Side-chain swaps in a minibinder against a Sulfobacillus phage protein

A tyrosine, with a glutamate next to it, stood out in the binding site on the target, an HK97 gp10 family phage protein from Sulfobacillus. The site was mostly helical and rich in leucine and phenylalanine.

Target sequence: MAKDDLSFELLAAGLRRDSQDLGRFAEVLATKLEAALPGQVTVTRQGGLFQKVKPVKTVTVQLDPWHYELSVDQGRPTTRRVKRVRGVAIKTEPLSLAAWIEELAKSLYEAAQNEEAARLALERFLIQP

Starting binder, 93 residues: SRERLVRRYARFAREVVEALRAGSPSAARRIDEFERFVDRHEREEAKREFLREQIRRLRRIARLVRREGPTPEVRKAAMLAFLLFQLGLALLA

Co-folded model of the target and the binder:
């Protein structure tokens, strides 16, 4: 586990140094998750003044009871998950990007074991390039 | 292009995971092919090391398949490895 996460942490650290790389990361991730989990992903974007390009501001993935949140703020990624029960946030866990990705994958896998719709979403995700 | 390269990585990983879940002896060969492709084509050291670590994880699962067959636990490990890889592809874009 720790050995397998080192390369994730090194690549994630690189995103903090290059806002273009961070923007590309957020866009690709949002696109993949929206395609795999229709209706469970909310993407917000910086808006208004630069109409031709609107970079991703937040990505939120709903895998009840967890909401997985990625925020881009001043070129810096912030990742966390929030446990919600009946719309109320009862626990907020900041996570490193690597841990966030790992926990998101585990939550997706577990959802797929319990729900047919989530199983089909997982299958769509696995077919994607 | 970068997009084409990342799609090829995803294809290699998918084929490896399918072989692992089926218990196919071809999994080891496919992992070796994936590694050679990465070493030949990925020029950025941090991205190459990330891919090598994912390949090492796949190799560990392949060894479990050889010893125990594709048990439910081994098949789960293969699927989690693939999910992590698919999410991690955004770092390689």
């Amino acid at each position: 586990m720790a050995k397998d996460d080192l390369s994730f942490e090194l690549l994630a650290a690189g995103l903090r140094r290059d806002s273009q790389d961070l923007g590309r990361f957020a866009e690709v991730l949002a696109t993949k998750l929206e395609a795999a989990l229709p209706g469970q992903v909310t993407v917000t974007r910086q808006g208004g003044l630069f109409q031709k390009v609107k970079p991703v501001k937040t990505v939120t993935v709903q895998l009840d009871p967890w909401h997985y949140e990625l925020s881009v703020d001043q070129g810096r990624p912030t990742t966390r998950r929030v446990k919600r029960v009946r719309g109320v946030a009862i626990k907020t866990e900041p996570l490193s990007l690597a841990a966030w990705i790992e926990e998101l994958a585990k939550s997706l896998y577990e959802a797929a074991q319990n729900e047919e719709a989530a199983r089909l979403a997982l299958e769509r995700f696995l077919i994607q390039p | 292009s970068r997009e084409r390269l990342v799609r090829r990585y995803a294809r290699f990983a998918r084929e490896v995971v399918e072989a692992l879940r089926a218990g196919s002896p071809s999994a080891a060969r496919r992992i070796d092919e994936f590694e050679r492709f990465v070493d030949r084509h990925e020029r950025e050291e941090a991205k190459r090391e990330f891919l090598r670590e994912q390949i090492r994880r796949l190799r560990r699962i392949a060894r479990l398949v050889r010893r125990e067959g594709p048990t439910p636990e081994v098949r789960k490990a293969a699927m989690l490895a693939f999910l992590l890889f698919q999410l991690g592809l955004a770092l390689l874009a």

The binder's fourth helix lay against that tyrosine, Tyr109, and the target's hydrophobic surface. Its third helix met the target's N-terminal region, and its first helix met the C-terminal tail. All structures and binding effects here were computed, and experiments might show something different. Each design was compared with the reference, the best design up to that point.

Design 1 made the swap Ala13Arg in the binder's first helix, where alanine had no lasting contact with the target. Predicted direction of binding: sharply downward. The variant could not be placed reliably on the target, so there were no contacts to explain the drop. The starting binder remained the reference.

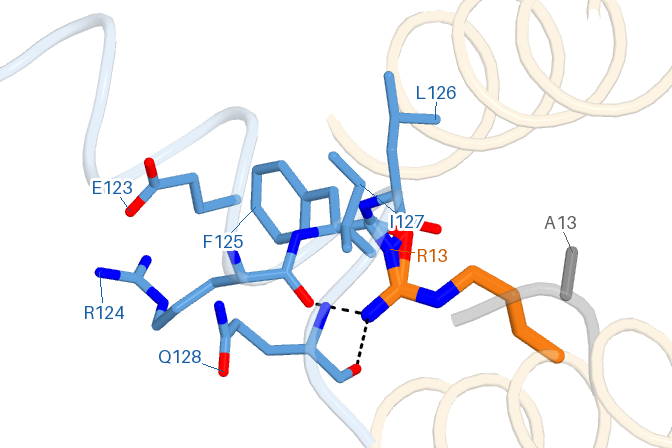
Ala13Arg, with the old side chain in gray, the new one in orange and target residues Glu123 through Gln128 in blue. These views use one predicted model apiece and draw its polar contacts as dashes; the text counts only contacts that most of the models share.

Design 2 made Leu83Ile in the fourth helix, where leucine rested against target Leu122 and Phe125. Carrying this swap, the binder was improved in predicted binding and became the reference. Isoleucine kept target Leu122 and exchanged Phe125 for Ala105 and Tyr109. It is just as hydrophobic as leucine but branches closer to the backbone, a shape that probably fitted this patch better.

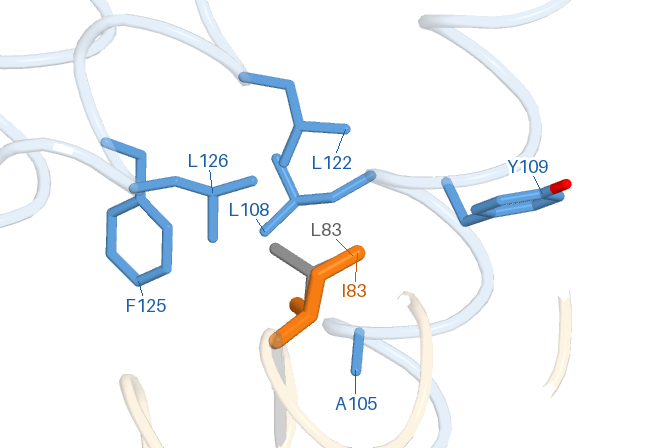
Leu83Ile among target Ala105, Tyr109, Leu122 and Phe125.

Design 3 made Arg14Tyr in the first helix, where arginine hydrogen-bonded to the backbone of target Gln128. The swap left modelled binding about as it was and was not kept. Tyrosine leaned on target Leu126 instead. Among other shifts, binder Arg21 gained a salt bridge to target Glu123, while binder Lys76 lost its bridge to target Glu110. Gains and losses may have cancelled.

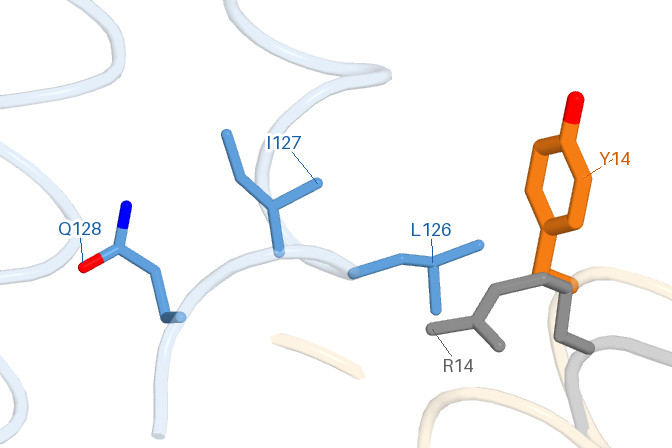
Arg14Tyr beside target Leu126, Ile127 and Gln128.

Design 4 made Arg75Asp at a fourth-helix position with no regular target contact. The computed effect on binding was positive, and this design, which also carried Ile83, became the reference. Aspartate did not engage the target either, although binder Glu53 picked up a hydrogen bond to target Ser7. The contacts did not readily explain the gain; an indirect effect of the charge reversal was possible.

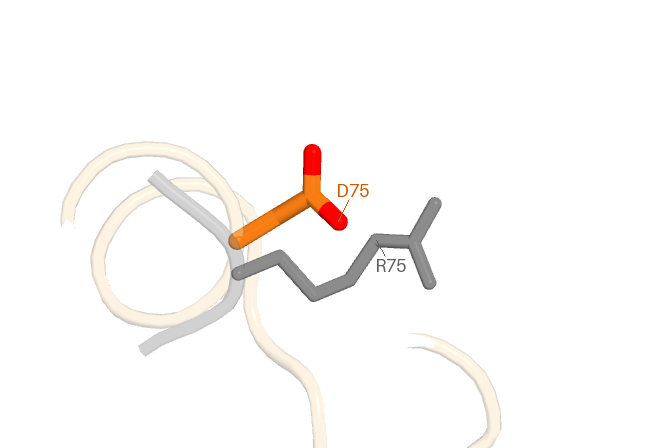
Arg75Asp, with no target residue near enough to draw.

Design 5 made Ala13Gly in the first helix, where alanine still had no steady partner on the target. Predicted binding moved downward, and the reference stood. Glycine found no partner either, and binder Gln86 lost a hydrogen bond to the backbone of target Gln128. Glycine's flexibility may have loosened the helix near the target's tail.

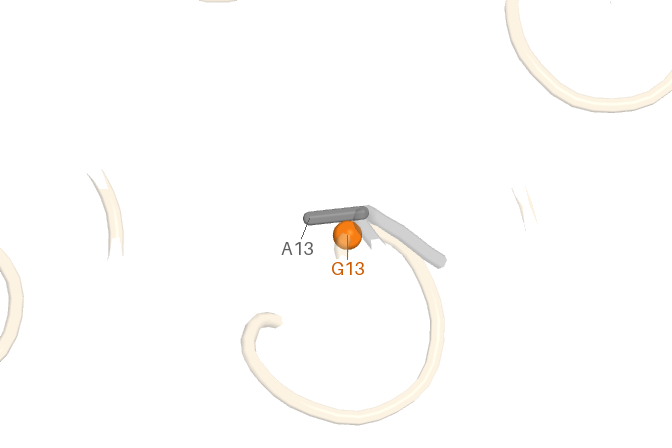
Ala13Gly, with no target residue within drawing range.

Design 6 made Arg57Glu in the third helix, where arginine formed a salt bridge with target Asp4. With this swap, the binder was impaired in predicted binding, so arginine stayed. Glutamate made no lasting contact, and binder Phe50 and Leu84 came away from target Ser7 and Ala105, respectively. An acid was probably a poor match for the aspartates near the target's N-terminus.

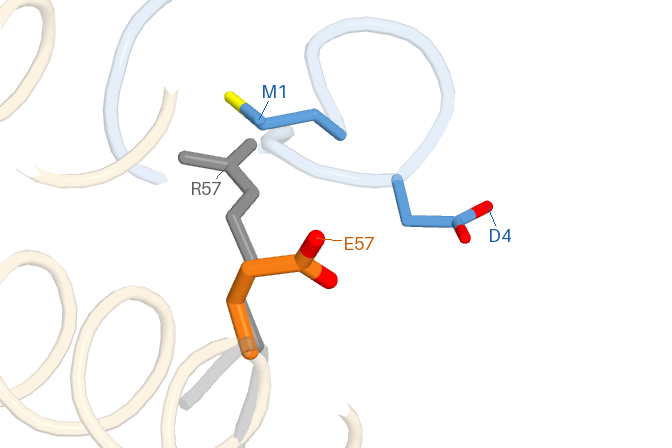
Arg57Glu near target Met1 and Asp4.

Design 7 made Ala90Val in the fourth helix, where alanine nestled against target Phe25, Val28 and Leu29. What the swap did was greatly reduce modelled binding, and it was dropped. Valine touched the same residues, but binder Gln86 lost its hydrogen bonds to target Lys32 and Gln128, and binder Leu87 left target Phe125. The larger, branched side chain likely wedged the helix away from the surface.

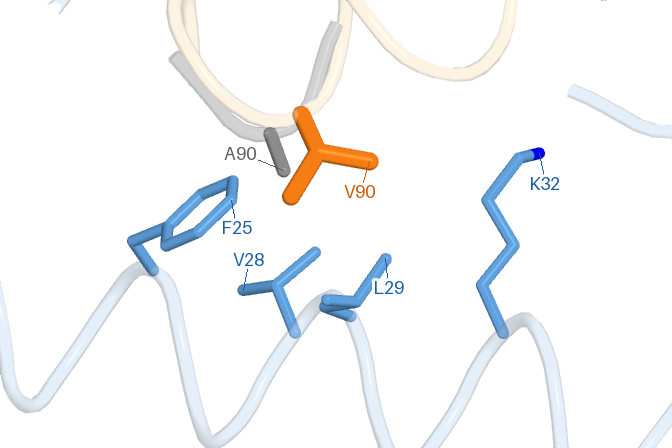
Ala90Val against target Phe25, Val28, Leu29 and Lys32.

Design 8 made Lys76Arg in the fourth helix, where lysine lay along target Tyr109 and formed a salt bridge with Glu110. The predicted effect on binding was neutral, and lysine was retained. Arginine reproduced these interactions, presumably because it also offers a long stem for the ring and a positive tip for the acid.

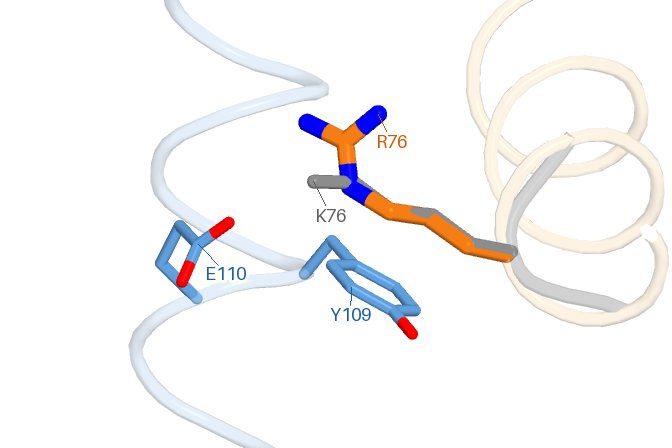
Lys76Arg beside target Tyr109 and Glu110.

Design 9 made Lys76Tyr, replacing the same partner of target Tyr109 and Glu110. Direction of computed binding: steeply downward, leaving the reference in place. The new ring still touched target Tyr109, but the salt bridge was gone, and binder Leu80 shifted from target Tyr109 to Ala105. Aromatic contact apparently could not stand in for a flexible, positively charged side chain.

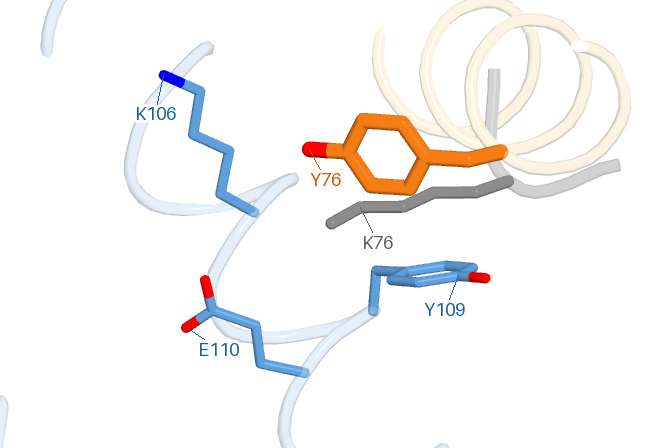
Lys76Tyr with target Lys106, Tyr109 and Glu110.

Design 10 made Glu53Asn in the third helix, where glutamate touched and hydrogen-bonded to target Ser7. Carrying asparagine, the binder was essentially unchanged in predicted binding, and the swap was set aside. The hydrogen bond survived, although binder Phe50 lost touch with that serine. An amide can also pair with a hydroxyl, so the negative charge seemed dispensable.

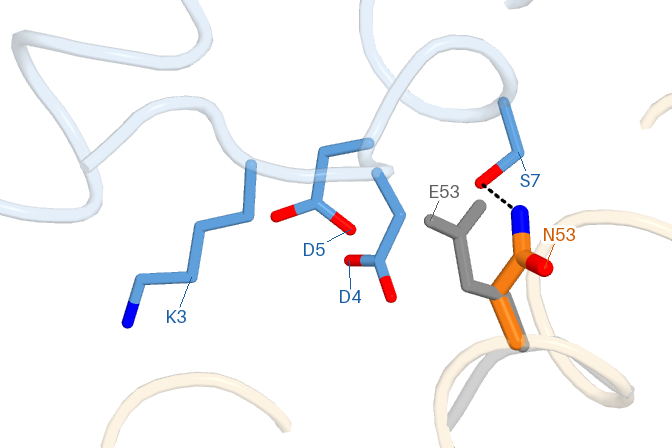
Glu53Asn near target Lys3, Asp4, Asp5 and Ser7.

Design 11 made Glu49Gly in the third helix, where glutamate only grazed target Ser7. The swap basically left expected binding where it had been and was not adopted. Glycine was similarly marginal, while binder Glu53 came against target Asp5. The position probably lay too far out for its side chain to matter much.

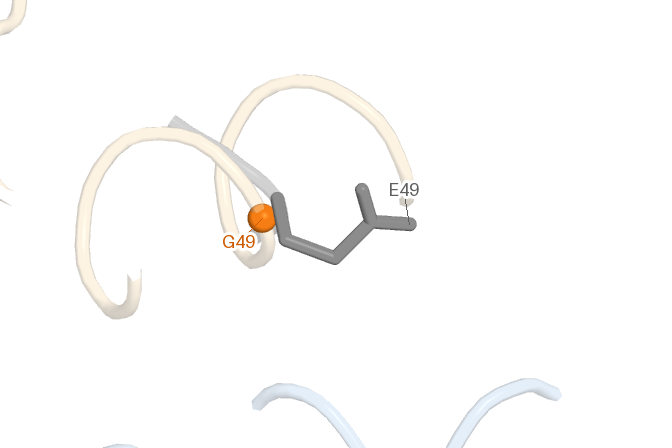
Glu49Gly, with no target residue close enough to show.

Design 12 made Ala90Ser at the fourth-helix alanine facing target Phe25, Val28 and Leu29. The modelled effect on binding was neutral, so alanine stayed. Serine kept the same neighbours; elsewhere, binder Gln86 gained a backbone hydrogen bond with target Lys32, and binder Glu53 lost its bond to target Ser7. Set beside valine, this suggested that small size mattered more here than hydrophobicity.

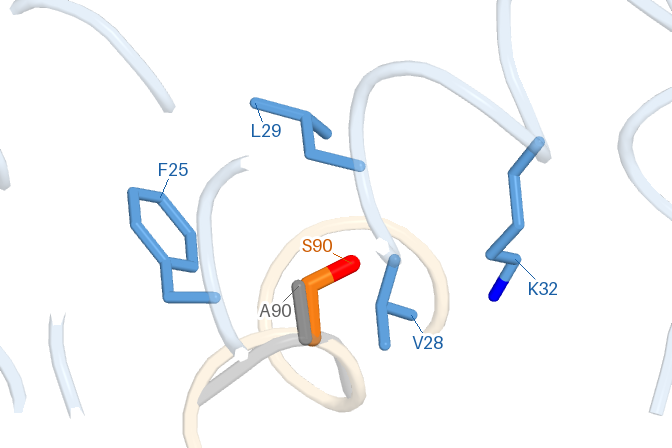
Ala90Ser facing target Phe25, Val28, Leu29 and Lys32.

Design 13 made Met79Tyr in the fourth helix, where methionine contacted target Tyr109 and Leu126. Predicted binding went downward, and the swap was discarded. Tyrosine held those contacts and added target Leu122, so the contacts alone did not explain the loss. A rigid ring with a polar tip may have settled less comfortably than pliable methionine.

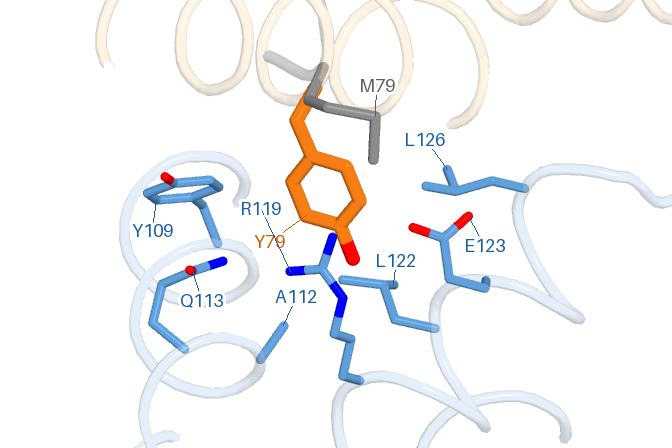
Met79Tyr among target Tyr109, Leu122, Glu123 and Leu126.

Design 14 made Ile83Glu in the fourth helix, where isoleucine sat against target Ala105, Tyr109 and Leu122. Relative to the reference, the binder was severely impaired in predicted binding, and isoleucine was kept. No dependable bound arrangement emerged. The likely cause was the cost of burying a charge in a hydrophobic patch.

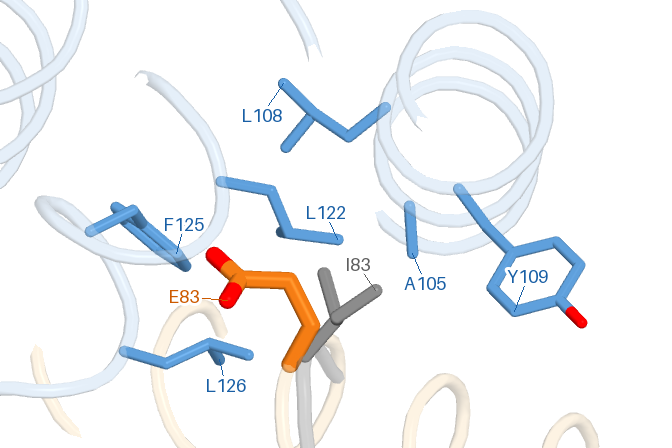
Ile83Glu laid onto the earlier design's pose, with target Ala105, Tyr109, Leu122 and Phe125.

Design 15 made Ala13Arg on the reference carrying Ile83 and Asp75, whose first-helix alanine had no stable target contact. The swap boosted predicted binding, and this design became the reference. Arginine hydrogen-bonded to the backbone of target Leu126 and Gln128, plausibly securing the tail. Binder Arg21 also bridged to target Glu123, while binder Arg7 and Phe82 released target Pro129 and Leu126, respectively. The same swap had fared far worse in design 1. Its value therefore seemed to depend on Ile83, Asp75 or both, although variability in the predictions could also have contributed.

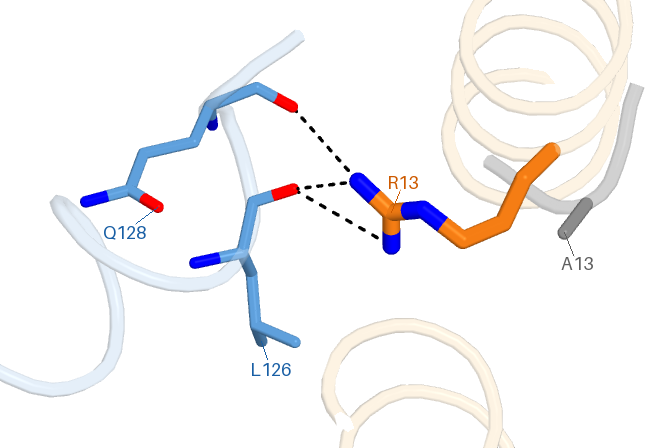
Ala13Arg beside target Leu126 and Gln128.

Design 16 made Leu91Trp in the fourth helix, where leucine was surrounded by target Phe8, Leu11, Leu15, Phe25 and Ile101. The computed effect on binding was negative, and leucine stayed. Tryptophan kept target Leu11 and Leu15, reached Gly14 and hydrogen-bonded to Asp21, but gave up Phe8, Phe25 and Ile101. Binder Arg13 also lost its bond to target Gln128. The indole was probably too large for the pocket that leucine had filled.

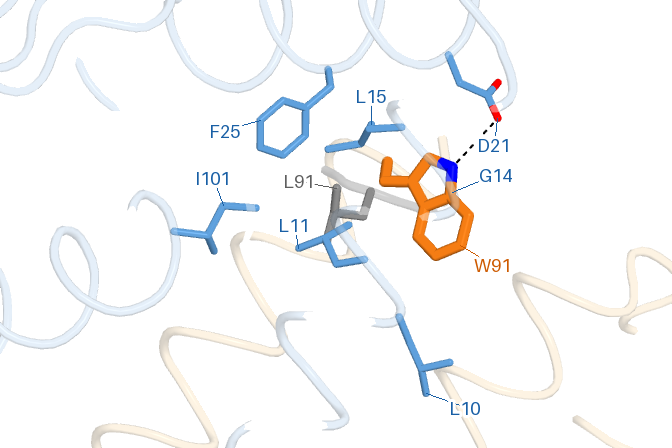
Leu91Trp among target Leu11, Gly14, Leu15, Asp21, Phe25 and Ile101.

Design 17 made Lys76Leu at the fourth-helix lysine that engaged target Tyr109 and Glu110. Predicted direction of binding: far downward, and the swap was not kept. The binder's placement was too uncertain for its contacts to be read. Leucine cannot form a salt bridge, and together with the arginine and tyrosine results this pointed to a preference for positive charge here.

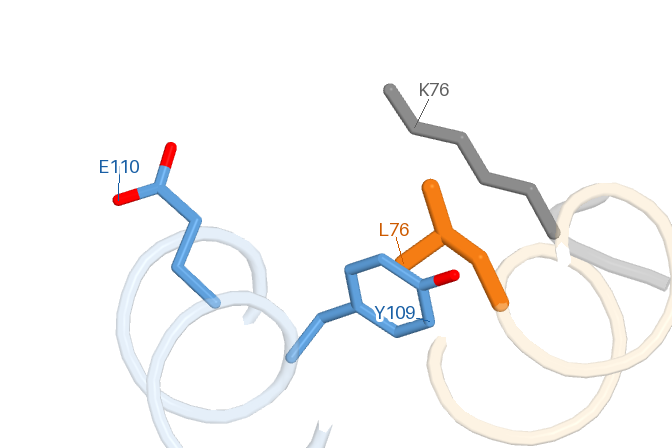
Lys76Leu beside target Tyr109 and Glu110.

The best design overall was design 15, which carried Ala13Arg, Arg75Asp and Leu83Ile and ranked far above the start in predicted binding. Its interface was modelled with confidence.

Final binder: SRERLVRRYARFRREVVEALRAGSPSAARRIDEFERFVDRHEREEAKREFLREQIRRLRRIARLVRREGPTPEVDKAAMLAFILFQLGLALLA

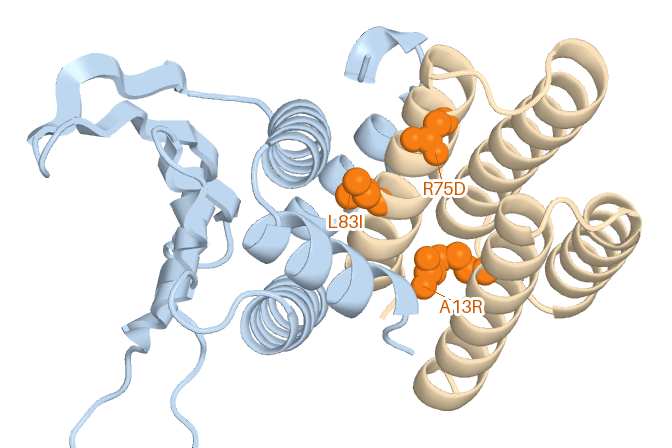
The whole final complex, with the target in pale blue, the binder in pale orange and the side chains that differ from the start as orange spheres.

Against this target, the predictions favored a hydrophobic helix face with closely fitted side chains. Binder Met79, Leu80, Ile83, Leu84, Leu87, Ala90 and Leu91 formed that face, helped by Phe50 from the third helix and by hydrogen bonds from Gln86 to the target backbone. Of these positions, only 79, 83, 90 and 91 were varied. They favored flexible methionine at 79, isoleucine at 83, small alanine or serine at 90, and leucine at 91.

Around this core, the predictions favored long, positive binder side chains: lysine or arginine at 76 for target Tyr109 and Glu110, and arginine at 57 for target Asp4 or, in the final complex, Asp5. Arginine at binder position 13 suited the backbone of the target's tail, but only in the design that already held Ile83 and Asp75. Aspartate at 75 helped without direct contact, and positions 14, 49 and 53 tolerated the swaps tried. The changes to avoid, as modelled, were an acid at 57 or 83, an uncharged residue at 76, glycine at 13, and substantially bulkier side chains at 79, 90 or 91.